Target: tail assembly chaperone from Gordonia (possibly a single domain of it).

Target sequence: MAKHIITPADSPDVQVEFEIPRAGKAPLEFTVPRIDYSADFEKRLADWAGERMKVTQDGDGADVVPDPISDREAIIAQLRIAGNLKAATVKQIETLTNGELNQIYGIWTEQSKVTVGESEASDS

Starting nanobody, numbered sequentially along the chain: EVKLVESGGGLVQPGGSLRLSCAASGSISSMRRMGWYRQTPGKQRDLVADISSNGITFYGDSVKGRFTISRDNTKNTVYLQMNSLKPEDTAVYYCYGYDSDDHYYWGQGTQVTVSS

Backbone model:
Amino acid sequence: MAKHIITPADSPDVQVEFEIPRAGKAPLEFTVPRIDYSADFEKRLADWAGERMKVTQDGDGADVVPDPISDREAIIAQLRIAGNLKAATVKQIETLTNGELNQIYGIWTEQSKVTVGESEASDS
Amino acid sequence: EVKLVESGGGLVQPGGSLRLSCAASGSISSMRRMGWYRQTPGKQRDLVADISSNGITFYGDSVKGRFTISRDNTKNTVYLQMNSLKPEDTAVYYCYGYDSDDHYYWGQGTQVTVSS
């Protein structure tokens, strides 16, 4: 019987590579796997978000609600977690504009889509 | 003035489902995030789920895989589909919104009770 060969998570085929040119500087480069190939991504993200959004009490017992997670912070957190990015890389990503970050996020999420079931339906 | 109105709470048996809605009146196109916290008596509010205007979602660990948040920006409404409900999900669920001027808005809360 024929074996079915599965694409492993470390395959370059499931990595999304980014290059952001910067005038007068080396380009910023980093790689993040597709979301569905990032181990325990949803759990690690939920753990981070739960801690980040934890309601605490001040010295008088009043609730302290943290500032909500902005889209900028959310995008950076997702890239950091999914790619297990080094702190130095994250610091460089934090210098990008919202437009650059939104572009990166759009590409990453689009390339992360699972379309196998759609392709089978389309073959009819 | 922005007002948030929750609906859809109630009594349900374990394993059941409920769908919460939260409609914002006023200029909601400026809401950066909307979502839900829940609170049991004597405890702090815990994040259940939230969603940004761009569809970025977060879930609390205890509800991941069972609850789904969604948002209809054209109706200024956020929804929470709650499946596989457990007695530990019993709480008051508060809708919240966070606008572009860094203001929080809270609903009055809706009771969800999961009991046999």
């Amino acid at each position: 019987m024929a074996k079915h060969i599965i694409t492993p998570a470390d395959s370059p085929d499931v990595q999304v590579e980014f290059e952001i040119p910067r005038a007068g500087k080396a380009p910023l480069e980093f790689t993040v796997p597709r979301i569905d190939y990032s181990a325990d991504f949803e759990k690690r993200l939920a753990d981070w978000a739960g801690e980040r959004m934890k309601v605490t009490q001040d010295g008088d017992g009043a609730d302290v609600v943290p500032d909500p997670i902005s889209d900028r912070e959310a995008i950076i957190a997702q890239l950091r977690i999914a790619g297990n990015l080094k702190a130095a890389t994250v610091k460089q990503i934090e210098t990008l504009t919202n437009g650059e970050l939104n572009q990166i996020y759009g590409i990453w999420t689009e390339q992360s889509k699972v379309t196998v079931g759609e392709s089978e339906a389309s073959d009819s | 003035e922005v007002k948030l109105v929750e609906s859809g709470g109630g009594l349900v048996q374990p394993g059941g489902s409920l769908r919460l809605s939260c409609a914002a009146s006023g200029s909601i196109s400026s809401m950066r995030r909307m979502g839900w916290y829940r609170q049991t008596p004597g405890k702090q509010r815990d994040l259940v789920a939230d969603i940004s205007s761009n569809g970025i979602t977060f879930y609390g660990d205890s509800v991941k895989g069972r609850f789904t948040i969604s948002r209809d920006n054209t109706k200024n409404t956020v929804y929470l589909q709650m499946n596989s409900l457990k007695p530990e999900d019993t709480a008051v669920y508060y809708c919240y919104g966070y606008d572009s001027d860094d203001h929080y808005y809270w609903g009055q809360g809706t009771q969800v009770t999961v009991s046999s």

All structures and outcomes here were predicted by a structural model, and none was verified by experiment.

## Design 1: N54D and Y59F

The N54D/Y59F variant's affinity was estimated to be far lower than that of the starting baseline. In CDR2, N54 had hydrogen-bonded to target D71. Aspartate put a like charge beside D71 instead, and binder R33 lost its salt bridge to that residue, though it gained packing on target I69. Position 59 only grazed the target with either ring. Charge repulsion was the likelier cause, but the mutations were not tested separately.

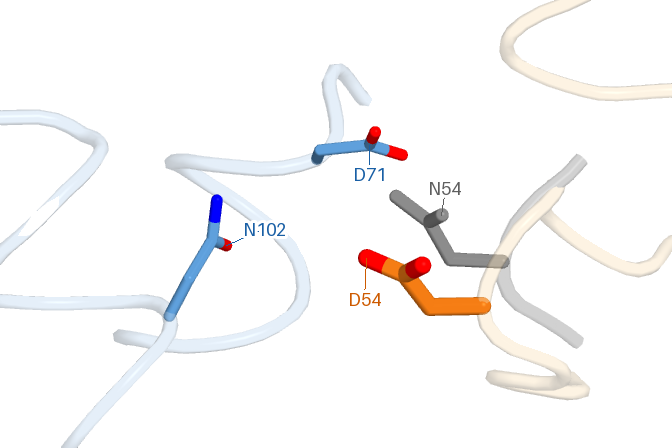
N54D near target D71 and N102, with the old side chain in gray, the new one in orange and target residues in blue. The close-ups each come from a single predicted structure, whose polar contacts are dashed; some don't hold up in repeat predictions, and the text doesn't count them.

## Design 2: M31F and D102N

In the model, M31F and D102N made the binder stickier toward the target, and the pair entered the baseline. Neither position 31 in CDR1 nor 102 in CDR3 touched the target steadily, before or after. Removing a negative charge may have suited this acidic surface, but the contacts did not explain the gain or assign it to either mutation.

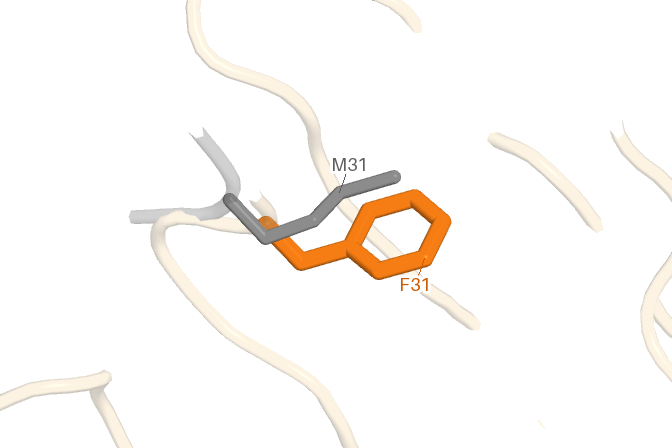
M31F, with no target residue close enough to show.

## Design 3: Y98L and Y104E

Carrying Y98L and Y104E, the binder was predicted to bind far worse than the baseline. Both CDR3 tyrosines had rested against target P68, and Y104 had also packed on V65 and hydrogen-bonded to the P66 backbone. The variant could not be placed reliably on the target, so its contacts were unknown. Losing both rings while bringing a charge to a largely nonpolar stretch of loop may have been too disruptive.

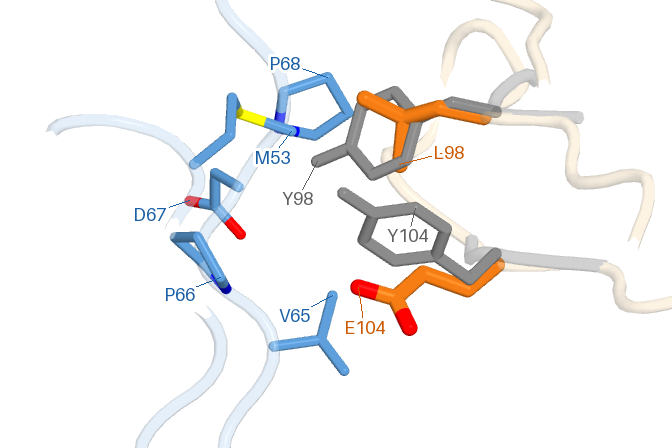
Y98L and Y104E laid onto the earlier design's pose, beside target M53 and V65 through P68.

## Design 4: Y96D

The Y96D variant's estimated affinity fell below the baseline's. Y96 in CDR3 had brushed target M53 and P68, whereas aspartate made no lasting contact. Binder Y104 lost its hold on target P66 and P68, and the salt bridge from binder R33 to target D71 disappeared. Binder Y98 took over the P66 hydrogen bond and N54 packed against D71, apparently without making up the loss. Y96 may have supported its neighbors more than its own light contacts suggested.

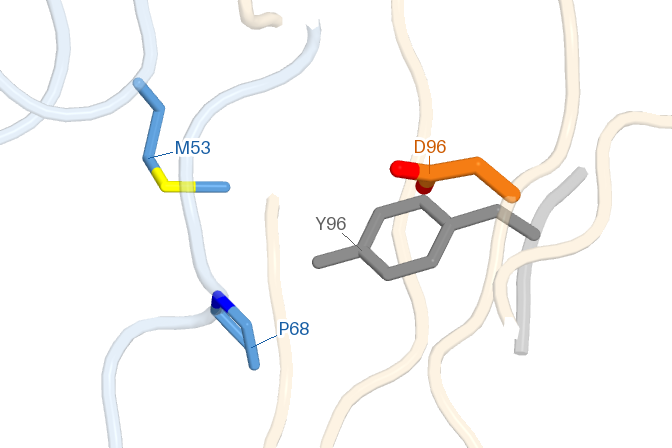
Y96D with target M53 and P68.

## Design 5: I56F

I56F rendered the modelled binder less sticky toward the target. I56 in CDR2 had packed against target D71, I75 and Y105. Phenylalanine kept those partners and added A74, while binder R33 gained packing on target I69. The extra contacts did not account for the decline; a rigid ring may have fitted this helical surface less comfortably than a compact, branched side chain.

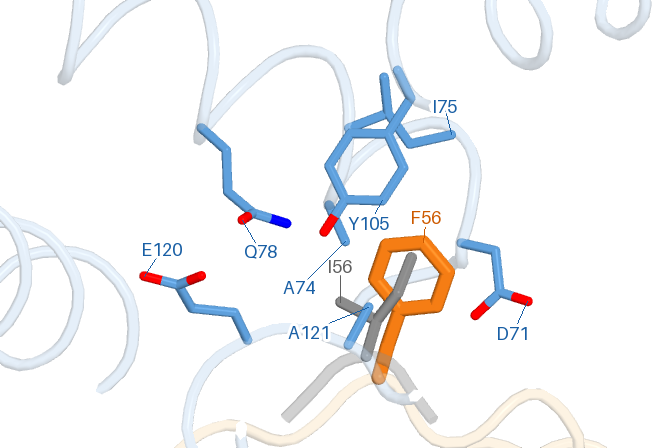
I56F with target residues including D71, A74, I75, Q78 and Y105.

## Design 6: Y104V

With Y104V, the binder was expected to bind much like the baseline, which was retained. The short valine gave up the tyrosine's packing on target V65 and P68 and its hydrogen bond to the P66 backbone. Framework Q44 of the binder also lost touch with target T56. These losses cost surprisingly little, perhaps because binder Y98 still offered a ring to the same target loop.

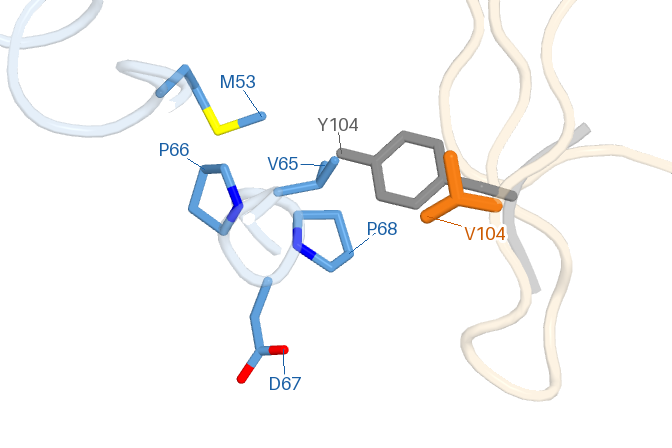
Y104V beside target M53 and V65 through P68.

## Design 7: Y98T

The Y98T variant's affinity was estimated to be higher than the baseline's, and the mutation was carried forward. Threonine packed on target P68 as tyrosine had, and binder N102 now reached that proline too. In CDR2, S52 lost its hydrogen bond to target D71 and I56 stopped packing against it. The smaller side chain may have let CDR3 settle more closely around P68, outweighing those losses.

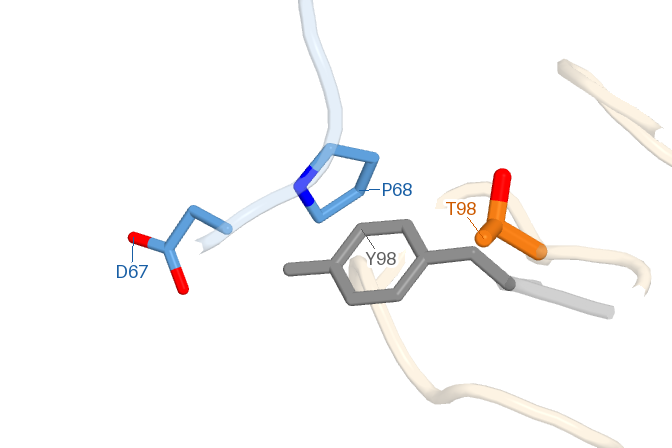
Y98T with target D67 and P68.

## Design 8: Y59D

In the prediction, Y59D left the binder less sticky than the baseline. Tyrosine and aspartate at this CDR2 position both merely skimmed target A46 and A49. Further away, binder R33 lost its hydrogen bond to the target I69 backbone, while binder Q44 gained packing on target Q57. The local contacts explained little, though extra negative charge may have been unwelcome near a helix bearing target D47.

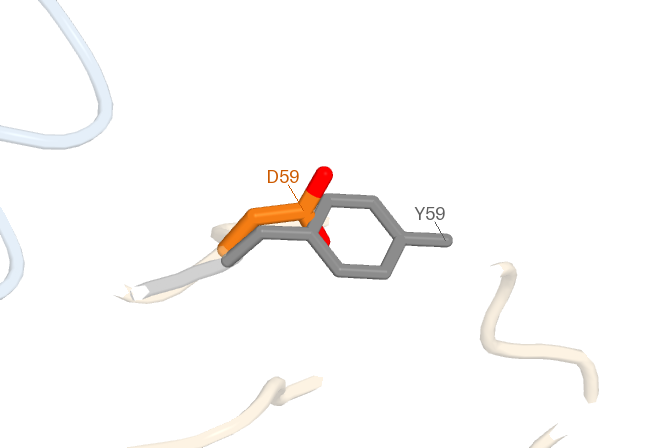
Y59D, with no target residue near enough to be drawn.

## Design 9: Y104I

Carrying Y104I, the binder was predicted to bind far worse than the baseline. Isoleucine still packed on target V65 but lost P68 and the hydrogen bond to P66. Binder R45 gained a salt bridge with target D63, and binder K64 lost contact with target K43. The contrast with Y104V suggested that Y104 mattered more once Y98 had become threonine, although valine and isoleucine were not compared on the same baseline.

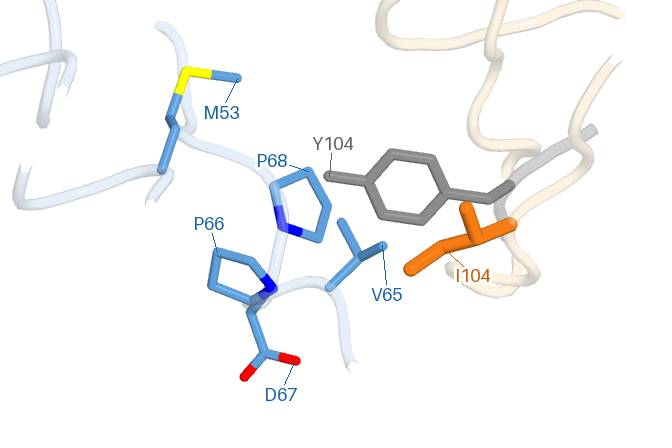
Y104I alongside target M53 and V65 through P68.

## Design 10: Y104F

The Y104F variant's computed affinity was far below the baseline's. Phenylalanine preserved the packing on target V65 and P68 but lacked the hydroxyl, and the hydrogen bond to the P66 backbone was gone. Binder S52 regained its bond to target D71 without rescuing the design. Since only the hydroxyl had been removed, this was the clearest sign that the bond to P66 mattered on the T98 baseline.

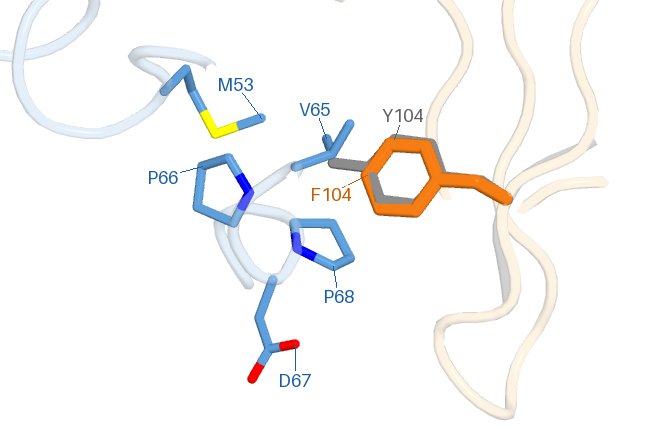
Y104F next to target M53 and V65 through P68.

## Design 11: I56Y and F58W

Together, I56Y and F58W made the binder far less sticky in the model. In the baseline's CDR2, I56 had lain against target A74 and Y105, and F58 against a hydrophobic patch formed by target L45, W48, A49, I69 and A74. No dependable binding pose emerged for the variant. Enlarging both side chains plausibly crowded the target's helices, though neither mutation could be blamed alone.

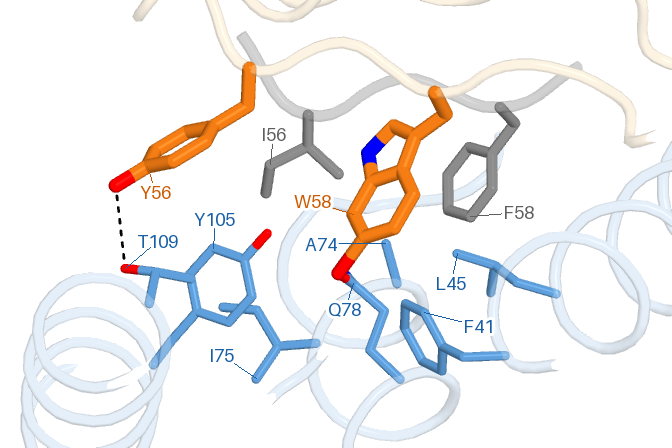
I56Y and F58W with target residues including F41, L45, A74, I75, Q78 and Y105.

## Design 12: F58L

Carrying F58L, the binder was predicted to bind better than the baseline, and this design replaced it. Leucine kept the packing on target L45, W48 and I69 while letting go of A49 and A74. Binder S52 recovered its hydrogen bond to target D71, I56 packed against D71 again, and framework Y37 gained packing on target M53. A smaller hydrophobic side chain seemed to fill the patch adequately while allowing its neighbors a closer fit.

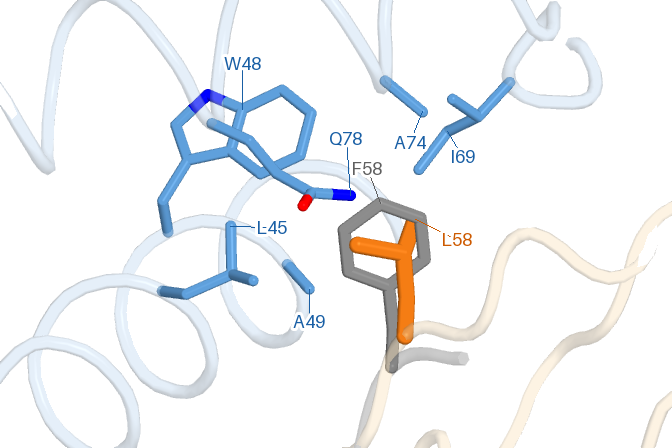
F58L with target L45, W48, A49, I69, A74 and Q78.

## Design 13: S30I and R32D

The S30I/R32D variant's affinity was estimated to be close to the baseline's, and the pair was not kept. Neither CDR1 position engaged the target consistently with its old or new side chain, and the only loss was binder K64's contact with target K43. Even a charge reversal appeared tolerable this far from the interface.

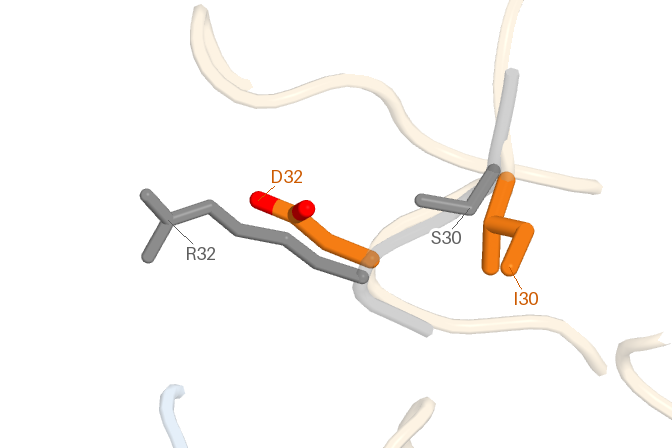
S30I and R32D, with no target residue in range.

## Design 14: H103I

H103I left the modelled binder no more or less sticky, so the baseline stood. Although this CDR3 position lay between binder N102 and Y104, which both touched the target, neither histidine nor isoleucine made steady contact. The added hydrophobic surface presumably had nothing to pack against.

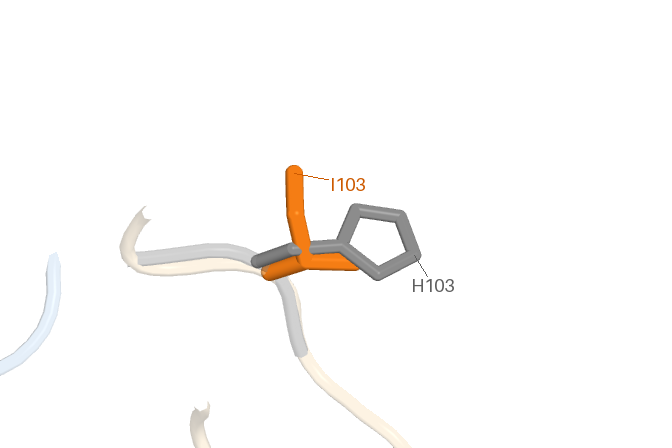
H103I, with no target residue close enough to appear.

## Design 15: I56M and Y59I

With I56M and Y59I, the binder was expected to bind far worse than the baseline. Methionine kept target I75 and Y105 and reached A74 and Q78, but left D71. Position 59, which had grazed target A46 and A49, now grazed only A46. Binder R33 lost both its hydrogen bond and its packing with target I69, and binder S52 lost its bond to D71. Either mutation could have unsettled this polar cluster, and methionine's wider reach did not appear to compensate.

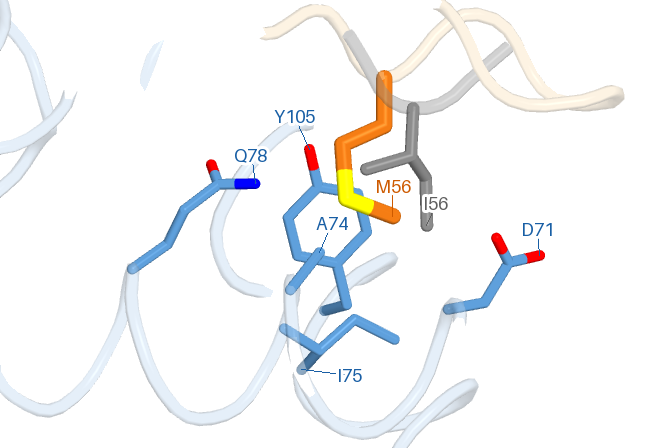
I56M with target D71, A74, I75, Q78 and Y105.

## Design 16: N102K

The N102K variant's estimated affinity roughly matched the baseline's, and asparagine was retained. Lysine at this CDR3 position packed on target P68 just as asparagine had, while binder Y37 lost its packing on target M53. The new positive charge formed no salt bridge, which may explain why it brought no advantage.

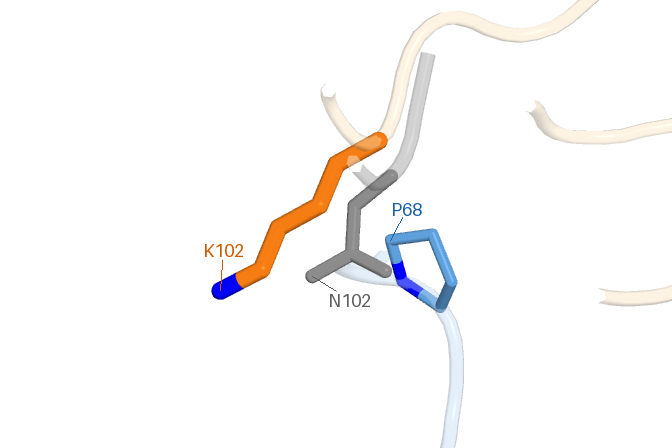
N102K with target P68.

## Design 17: S52D and Y104V

In the model, S52D and Y104V rendered the binder far less sticky and changed its pose on the target. S52 in CDR2 had hydrogen-bonded to target D71, whereas aspartate only brushed target Y105. Valine at 104 touched target P68 but lost V65 and the bond to P66. Repulsion from D71 and a weakened CDR3 grip could both have contributed. The earlier tolerance of Y104V did not single out S52D, since that baseline had still contained Y98.

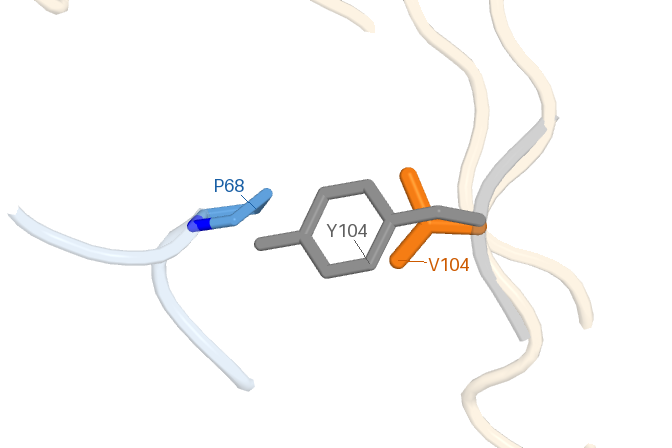
Y104V near target P68, with the old binder laid onto the new pose.

## The final design

Design 12 was the best overall, combining M31F, D102N, Y98T and F58L. It was predicted to bind far better than the starting nanobody, with a confidently modelled interface.

Final sequence: EVKLVESGGGLVQPGGSLRLSCAASGSISSFRRMGWYRQTPGKQRDLVADISSNGITLYGDSVKGRFTISRDNTKNTVYLQMNSLKPEDTAVYYCYGTDSDNHYYWGQGTQVTVSS

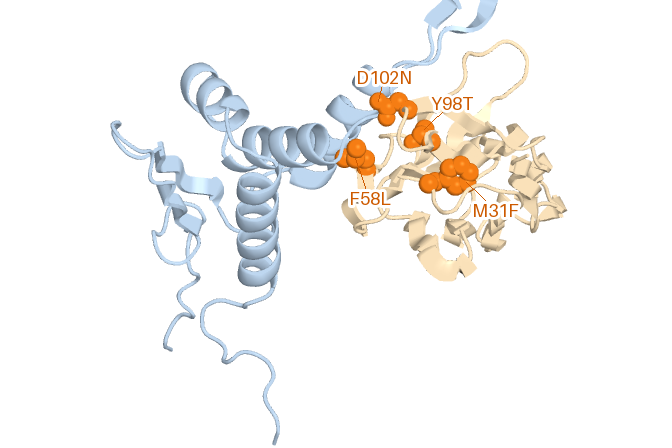
The whole final complex, with the target in pale blue, the binder in pale orange and side chains that differ from the start as orange spheres.

## What this target wants

The predictions favored positive or neutral polar partners around target D71: binder R33 for a salt bridge and a hydrogen bond to the nearby I69 backbone, with S52 and N54 as further hydrogen-bond donors. On the adjoining hydrophobic surface they favored moderately sized aliphatic side chains, with binder I56 against target I75 and Y105, and binder L58 against target L45, W48 and I69.

Along the target's V65 to P68 loop, the preferred CDR3 had a small threonine at 98 and tyrosine at 104, whose ring and hydroxyl both engaged the loop. Position 102 accepted asparagine or lysine, and tyrosine was better than aspartate at 59 and 96. Binder framework residues Y37, R45, L47 and W106 covered target M53, V55 and V65, although they were never varied.

The predictions argued against aspartate at binder 52 or 54, bulkier residues at 56 or 58, and loss of the Y104 hydroxyl once T98 was in place, with the caveat that several of these were seen only in paired mutations. Changes at binder 30, 32 and 103 made little predicted difference. Overall, a close fit that preserved the hydrogen bonds was favored over larger side chains touching more of the target.